# Fitting an antibody to an acyl carrier protein

The target is an acyl carrier protein from Actinomycetes, one of the small proteins that shuttle growing acyl chains between enzymes. The binding site spans helices and loops toward its C-terminus, along with its first few residues.

Target sequence: MDKTELRLDELKRIMRECGAEDAAGLDGDVLDVPFKELGLDSLAVMEIGARVERDYGVEMPDDVMDKLQTPRETLDFVNHRLPAA

Starting antibody Fv: VH: QVQLVQSGAEVKKPGASVKVSCKASGYTFTDYAMHWVRQAPGQGLEWIGYILLPSVFIYYNQKFKNRVTMTRDTSTSTAYMELSRLRSEDTAVYYCAREGKSGGNRIRGLDIWGQGTTLTVSS VL: DIQMTQSPSSLSASVGDRVTITCKASQSVNFRGVNLLNWYQQKPGKAPKLLIYAASNLQSGVPSRFSGSGSGTDFTLTISPVQAEDFATYYCQQSNHDPYTFGAGTKLELK

Predicted starting complex, target first:
């Protein structure tokens, strides 16, 4: 587990794999666009959380997942939790 | 010099609201998360929540959900905490505290604290 | 919520003593090998001061007579030798799980 930062490009890849493969706008600036406007329903968002938890080791409990509405919020939460020194 | 300077003491009646400010200086405000912690007289420390910066992701301790609002003004490097529907048990000192870094990495510890804002709620 | 249990709630010591304060978390606070457990010192009328972060890392400007150890759920703060300025209340805090939680505190008093 060498990852110390979740980058937007990697999050976009996960989003595509979890059901936003052909969603318009993923190639542009999506940081502040809500997941549902990116074509991701609640099951897809839960799968994104599970994938991030598996790949980065960051606990993604349901009460946090319910609050994460945008890619920016997701990046900020995950990167806040990733290990220091 | 890194510091957090908070607004002055408040006396409020039950049912009112209070908004406490916390002005940061000596560091890049948007690079660090800001936390709020309170301490009732003679009691221990109680964590209220954090706001991640530069984003707007906020986590409130469920004890305070629906009564607390955290905001920030990046142009003045100031964090705010508002507590509504005040009760006598909200009487406490309220601290803002920065989550620190070492070597550019988050330490997940509160390294700089404001001086505290005393709130007294009494009829 | 993760409960943090400190013991003892208070203790008396003389200058020069070695003291140990313990903190037990109700769940592991280990994240990928890092134990997210902090120690704070608070003197009356003052804000808390960070002493130790990530279980064993000494915060800048904190004297080396303070040390932290432990892993998972069981942690200790050691002060050796105790100095006059160390009489204060000490809090542990976990920062691995939201909400962050503090122990109830340990008051160190002059014997």
């Amino acid at each position: 587990m060498d990852k110390t930062e979740l980058r937007l490009d990697e999050l976009k890849r996960i989003m595509r794999e979890c059901g936003a493969e052909d969603a318009a706008g993923l190639d542009g600036d999506v940081l502040d666009v809500p997941f549902k406007e990116l074509g991701l329903d609640s099951l897809a968002v839960m799968e994104i959380g599970a994938r991030v938890e598996r790949d980065y080791g960051v606990e993604m409990p349901d009460d946090v997942m319910d609050k994460l509405q945008t890619p920016r919020e997701t990046l900020d939460f995950v990167n806040h939790r990733l290990p220091a020194a | 010099q890194v510091q957090l300077v908070q607004s002055g003491a408040e006396v409020k009646k039950p049912g009112a609201s209070v908004k406490v400010s916390c002005k940061a200086s000596g560091y890049t405000f948007t690079d660090y998360a800001m936390h709020w912690v309170r301490q009732a007289p003679g009691q221990g420390l109680e964590w209220i929540g954090y706001i991640l910066l530069p984003s707007v992701f906020i986590y409130y301790n469920q004890k305070f959900k629906n009564r607390v609002t955290m905001t920030r003004d990046t142009s003045t490097s100031t964090a705010y905490m508002e507590l509504s529907r005040l009760r006598s048990e909200d009487t406490a000192v309220y601290y803002c505290a920065r989550e620190g870094k070492s070597g550019g990495n988050r330490i997940r510890g509160l390294d700089i604290w404001g001086q505290g804002t005393t709130l007294t709620v009494s009829s | 919520d993760i409960q943090m249990t400190q013991s003892p709630s208070s203790l008396s010591a003389s200058v020069g003593d070695r003291v140990t304060i313990t903190c037990k978390a109700s769940q592991s606070v280990n994240f990928r090998g890092v134990n997210l457990l902090n120690w704070y010192q608070q003197k009356p009328g003052k804000a808390p001061k960070l002493l130790i972060y990530a279980a064993s890392n000494l915060q800048s400007g904190v004297p080396s007579r303070f040390s932290g150890s432990g892993s998972g759920t069981d942690f200790t703060l050691t002060i050796s030798p105790v100095q006059a300025e160390d009489f204060a209340t000490y809090y542990c805090q976990q920062s691995n799980h939201d909400p962050y939680t503090f122990g109830a505190g340990t008051k160190l008093e002059l014997k």

Every structure and outcome here is a computed prediction, unverified by experiment. Antibody residues carry H: or L: for the heavy or light chain and are numbered sequentially along each; residues without a prefix are the target's. Each variant is compared with the current lead, initially the starting design.

## CDR-H2 and its surroundings

Q: H:Leu52 rests against Asp76 and His80, while L:Arg32 touches Met1 and hydrogen-bonds to the backbone of Met1, Lys3 and Tyr56. After H:p.Leu52Ile + L:p.Arg32Leu, does the antibody bind more or less avidly?

A: Less avidly, the model predicts. It finds no reliable placement for the antibody. Leucine cannot make arginine's side-chain hydrogen bonds, and isoleucine may fit differently, so either swap could be responsible.

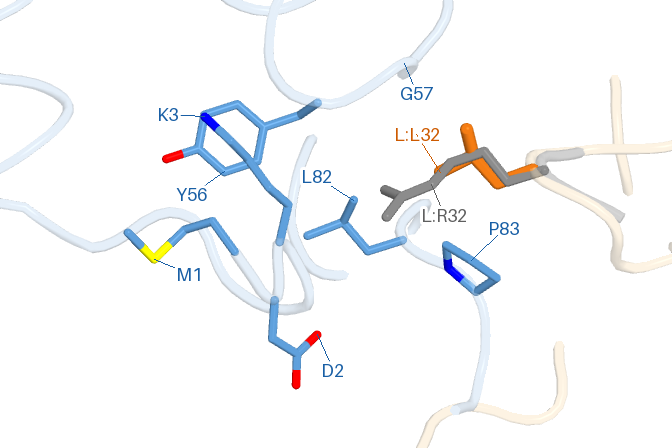
L:p.Arg32Leu, with the old side chain in gray, the new one in orange, and target residues including Met1, Lys3 and Tyr56 in blue. Throughout, dashed lines are the polar contacts of just the one model drawn; the text counts only contacts that most of the models share.

Q: What is H:p.Leu52Tyr, replacing that same leucine beside Asp76 and His80, likely to do to binding?

A: Likely diminish it. The modelled complex is again uncertain, but an aromatic ring may be too bulky for this spot.

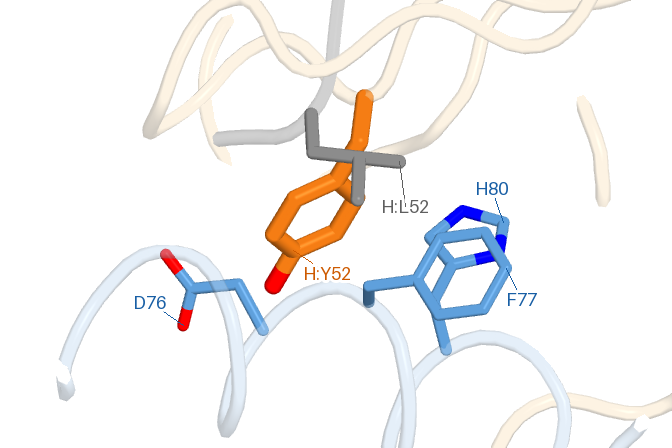
H:p.Leu52Tyr beside Asp76, Phe77 and His80.

Q: H:Val56 has no consistent contact with the target. Should H:p.Val56Tyr be considered a downgrade from the current lead?

A: No, the prediction is essentially a lateral move. Tyrosine finds no lasting partner either, and valine stays.

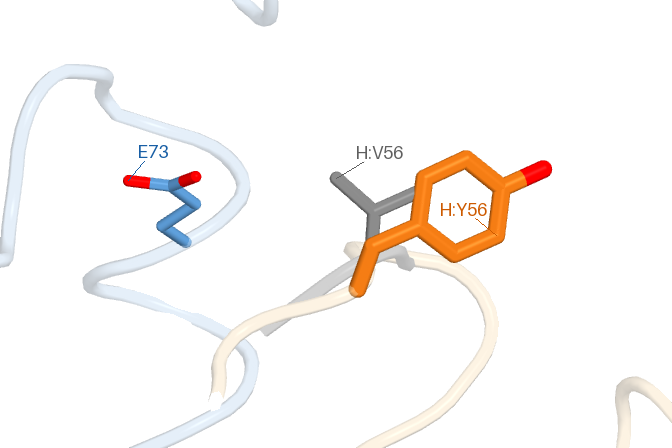
H:p.Val56Tyr, shown with Glu73.

Q: H:Tyr50 and H:Glu99 both lie against His80, and the glutamate hydrogen-bonds to it. Is the antibody improved by H:p.Tyr50Phe + H:p.Glu99Lys?

A: It appears not; predicted binding worsens, and no dependable arrangement emerges. Replacing a hydrogen-bond acceptor with a positive amine may suit His80 poorly, though the lost tyrosine hydroxyl could also matter.

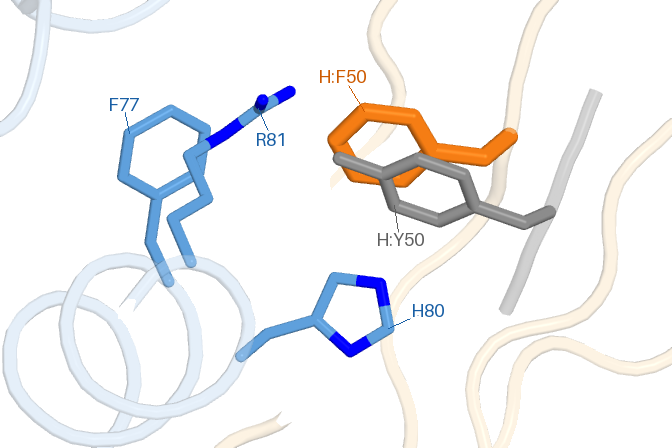
H:p.Tyr50Phe beside Phe77, His80 and Arg81.

Q: H:Ile58 only grazes Lys67. After H:p.Ile58Thr, does the antibody bind more or less avidly?

A: More avidly, by prediction, and this variant becomes the current lead. H:Thr58 hydrogen-bonds to Lys67 through its backbone. Elsewhere, H:Leu52 reaches Phe77, H:Ser55 meets Glu73, and L:Tyr100 hydrogen-bonds to His80. A smaller, polar residue beside the lysine may let the whole loop settle closer.

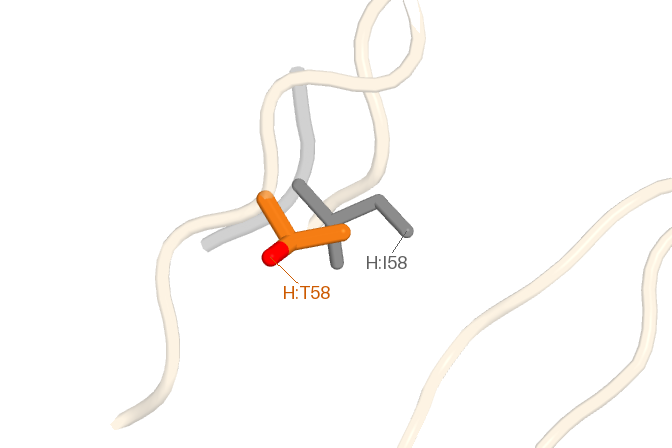
H:p.Ile58Thr, with no target residue near enough to be drawn.

Q: H:Tyr50 leans on His80. What is H:p.Tyr50Trp likely to do to binding?

A: Likely diminish it. Tryptophan touches Phe77 as well as His80, but the hydrogen bond from L:Tyr100 to His80 disappears. In this setting, the larger ring may disturb more than it adds.

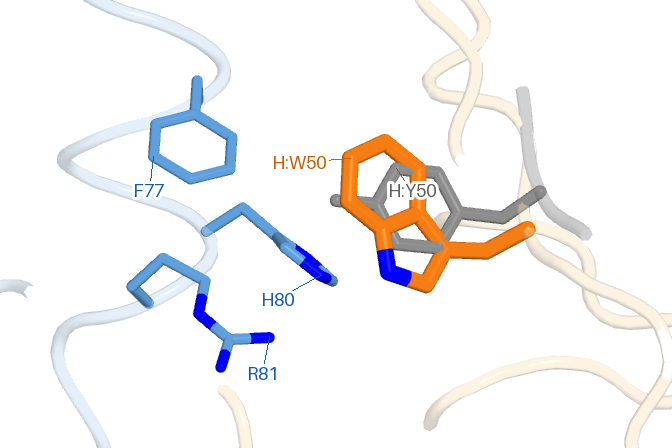
H:p.Tyr50Trp beside Phe77, His80 and Arg81.

Q: H:Ala33, in CDR-H1, makes no regular target contact. Is H:p.Ala33Val a downgrade?

A: No, it is computed to be about level with the current lead. Valine reaches His80, but the added contact brings no evident benefit, and alanine stays.

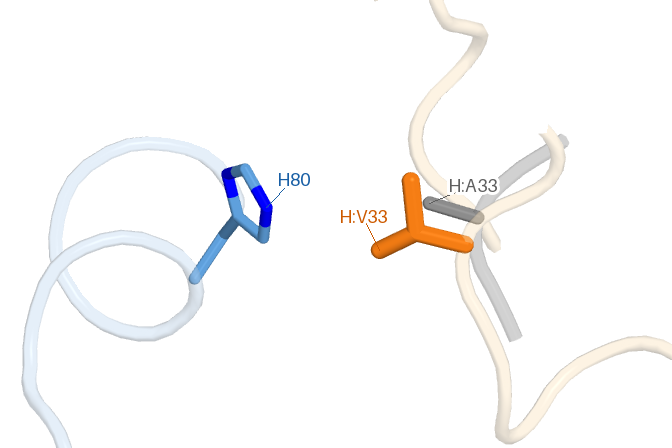
H:p.Ala33Val next to His80.

Q: H:Leu52 now nestles against Asp76, Phe77 and His80, while H:Glu99 touches and hydrogen-bonds to His80. Is the antibody improved by H:p.Leu52Asn + H:p.Glu99Asn?

A: It appears not; predicted binding worsens sharply. The model cannot place this variant with confidence. Losing both a hydrophobic side chain and a carboxylate around His80 is a plausible cause, but their shares cannot be separated.

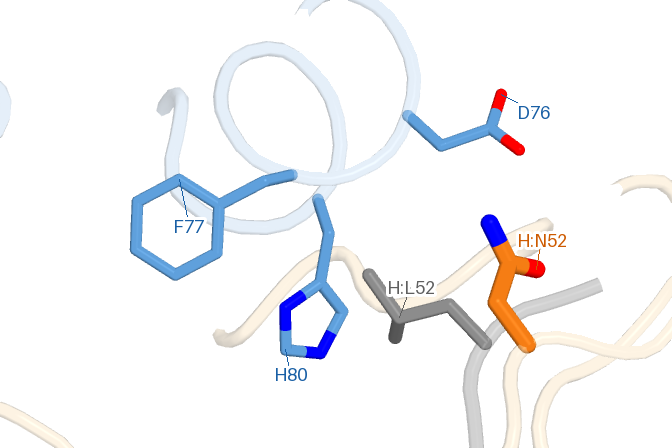
H:p.Leu52Asn, laid onto the earlier design's pose, with Asp76, Phe77 and His80.

## CDR-H3 and the light chain at the target's termini

Q: H:Arg108 hydrogen-bonds to the backbone of His80 and Arg81, and lies against Arg81, close to its positive charge. After H:p.Arg108Leu, is binding more or less avid?

A: More avid, the model suggests, and the swap joins H:Thr58 in the current lead. Leucine sits against His80 and Pro83. L:Leu36 gains contact with Pro83 as L:Arg32 loses it, and the backbone of L:Ser95 bonds to Arg81. Relief of charge repulsion, together with a compact nonpolar fit against proline, probably outweighs the lost hydrogen bonds.

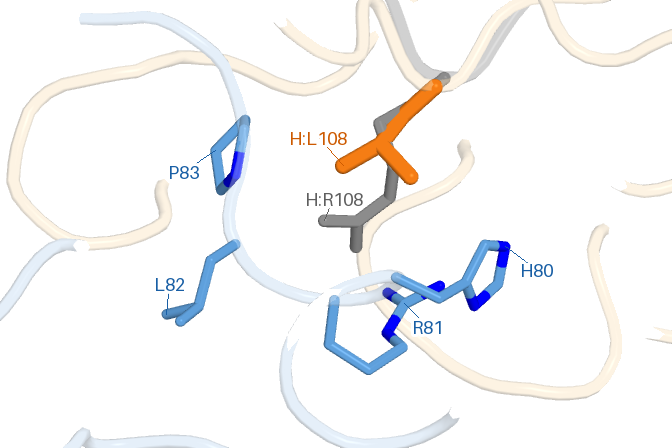
H:p.Arg108Leu with His80, Arg81, Leu82 and Pro83.

Q: L:Arg32 now forms a salt bridge with Asp2 and bonds to the backbone of Lys3 and Tyr56, while L:His97 hydrogen-bonds to Glu59. What is L:p.Arg32Leu + L:p.His97Ser likely to do to binding?

A: Likely diminish it. The leucine merely brushes Tyr56, and the serine scarcely reaches Glu59 and Arg81. Both swaps give up polar interactions, so either may contribute.

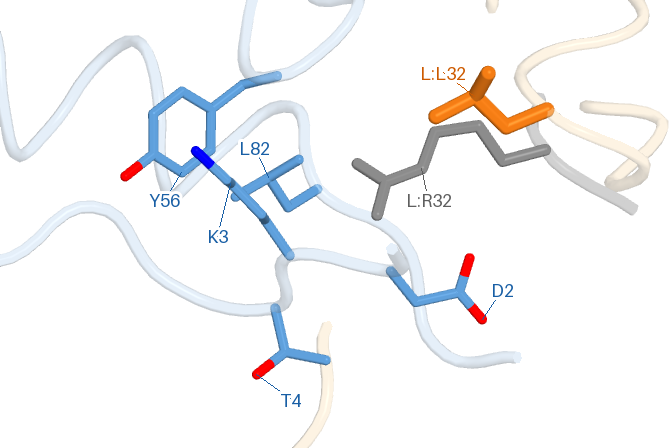
L:p.Arg32Leu with target residues including Asp2, Lys3 and Tyr56.

Q: H:Leu108 contacts His80 and Pro83. Should H:p.Leu108Trp be considered a downgrade?

A: Yes, a predicted downgrade. Tryptophan bonds to the His80 backbone and covers Leu82 and Pro83, and L:Arg32 regains Pro83. However, H:Arg106 loses its packing against Asn79 and its backbone bond with Ala84, and L:Val34 leaves Pro83. Being uncharged seems insufficient here, perhaps because the large ring displaces its neighbors.

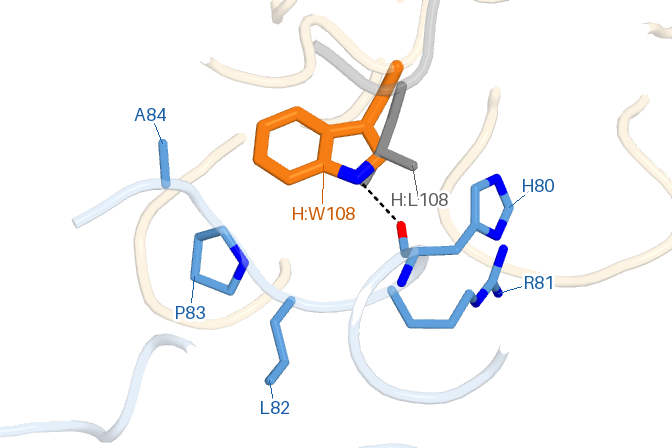
H:p.Leu108Trp along the stretch from His80 to Ala84.

## The flanks: CDR-H2 and CDR-L1

Q: H:Ser55 touches Arg72, Glu73 and Asp76, bonding to Asp76 through both backbone and side chain. Is the antibody improved by H:p.Ser55Pro?

A: It appears not; computed binding is far worse, with no trustworthy structure to inspect. Proline has neither a backbone NH nor a hydroxyl to offer the aspartate, and its rigid ring may also reshape the loop.

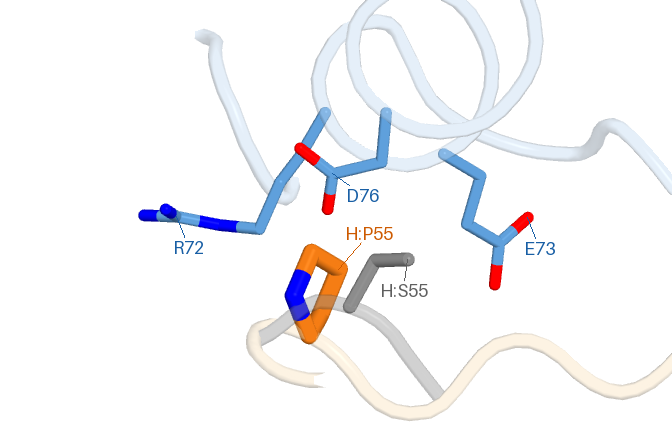
H:p.Ser55Pro beside Arg72, Glu73 and Asp76.

Q: L:Phe31 spans Gly57, Val58, Leu82 and Pro83. After L:p.Phe31Leu, does the antibody bind more or less avidly?

A: Much less avidly, according to the model. Leucine keeps only Gly57 and Pro83. L:Arg32 shifts onto Lys3, losing Asp2 and its bond to Tyr56, and H:Arg106 loses its backbone bond with Ala84. A new hydrogen bond from H:Gln62 to Asp63 does not compensate. The broad aromatic ring probably bridges these target loops in a way leucine cannot.

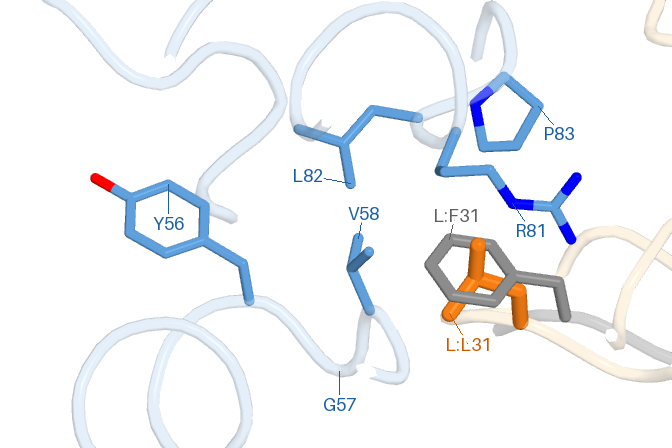
L:p.Phe31Leu with target residues including Gly57, Val58, Leu82 and Pro83.

## The helix end and C-terminal tail

Q: H:Tyr50 rests on His80. H:Arg106 touches Asn79 and His80, bonds to the Asn79 backbone, and pairs backbone to backbone with Ala84. What is H:p.Tyr50Trp + H:p.Arg106Asn likely to do to binding?

A: Likely enhance it, and both swaps enter the current lead. H:Trp50 contacts Phe77 and His80. H:Asn106 keeps the Ala84 pairing and bonds to the backbone of Asn79, His80 and Leu82, although the salt bridge between L:Asp98 and Arg81 is lost. A short amide plausibly suits the backbone exposed where the helix ends. Tryptophan alone hurt an earlier lead, which hints that asparagine helps, but that swap is never tested alone and the two may cooperate.

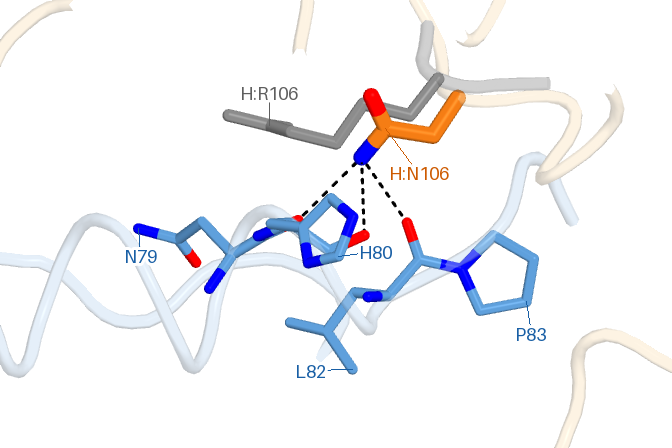
H:p.Arg106Asn with Asn79, His80, Leu82 and Pro83.

Q: H:Asn106 bonds to the backbone of Asn79, His80, Leu82 and Ala84. Is H:p.Asn106Ile a downgrade from the current lead?

A: Yes, it is predicted to be. Isoleucine rests on His80 without those bonds, and L:Val34 loses Pro83. As the two side chains are broadly similar in size, the amide's hydrogen bonding is probably what matters.

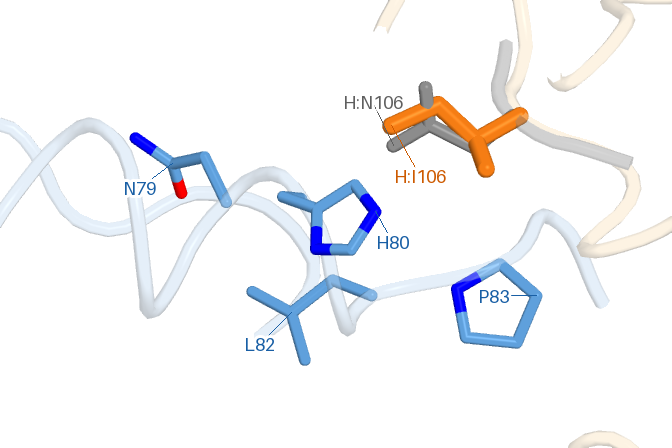
H:p.Asn106Ile with Asn79, His80, Leu82 and Pro83.

Q: H:Asn105 touches Ala84, and the backbone of L:Ser95 bonds to Arg81. Is the antibody improved by H:p.Asn105Trp + L:p.Ser95Gln?

A: It appears not; modelled binding falls steeply. Tryptophan still touches Ala84, but glutamine has no stable target contact. L:Asp98 recovers its salt bridge with Arg81, while H:Leu52 loses Phe77 and H:Ser55 loses Arg72 and Glu73. Added bulk at either position may tilt the antibody and loosen CDR-H2.

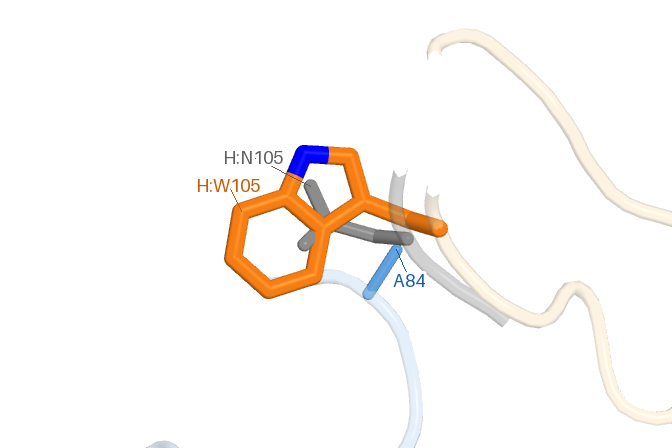
H:p.Asn105Trp next to Ala84.

## The whole interface

The best design carries H:p.Tyr50Trp + H:p.Ile58Thr + H:p.Arg106Asn + H:p.Arg108Leu. It is predicted to bind far better than the start, with moderate confidence in its modelled interface.

Final sequence: VH: QVQLVQSGAEVKKPGASVKVSCKASGYTFTDYAMHWVRQAPGQGLEWIGWILLPSVFTYYNQKFKNRVTMTRDTSTSTAYMELSRLRSEDTAVYYCAREGKSGGNNILGLDIWGQGTTLTVSS VL: DIQMTQSPSSLSASVGDRVTITCKASQSVNFRGVNLLNWYQQKPGKAPKLLIYAASNLQSGVPSRFSGSGSGTDFTLTISPVQAEDFATYYCQQSNHDPYTFGAGTKLELK

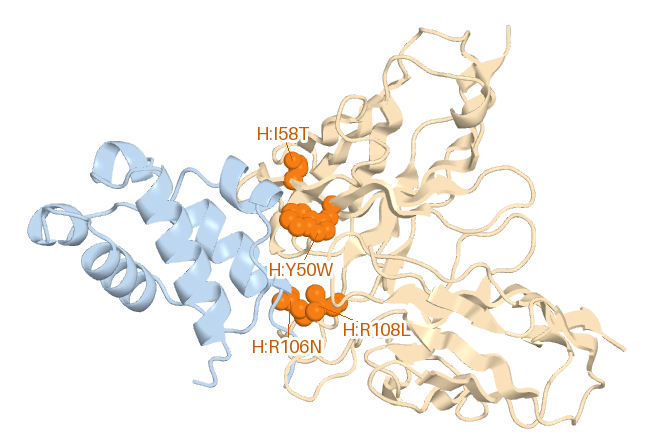
The final complex, with the target in pale blue, the antibody in pale orange, and side chains that differ from the start as orange spheres.

The predictions favor a binder that surrounds His80 and follows the target's backbone out to Ala84. That means hydrophobic packing against Phe77 and His80 from H:Leu52, a hydrogen-bond partner such as H:Glu99, and a short amide at H:106, favored here together with H:Trp50. At H:108, they prefer a medium-sized nonpolar side chain against Pro83.

On one flank, they favor small polar residues: H:Ser55 for Asp76 and H:Thr58 for Lys67. On the other, they favor an aromatic ring at L:31 and keeping the polar pair L:Arg32 and L:His97.

They argue against a positive charge or a large ring at H:108, proline at H:55, tyrosine at H:52, and enlarging H:105 and L:95 together. Extra contact alone is not enough: a side chain seems to help most when it also leaves its neighbors well seated.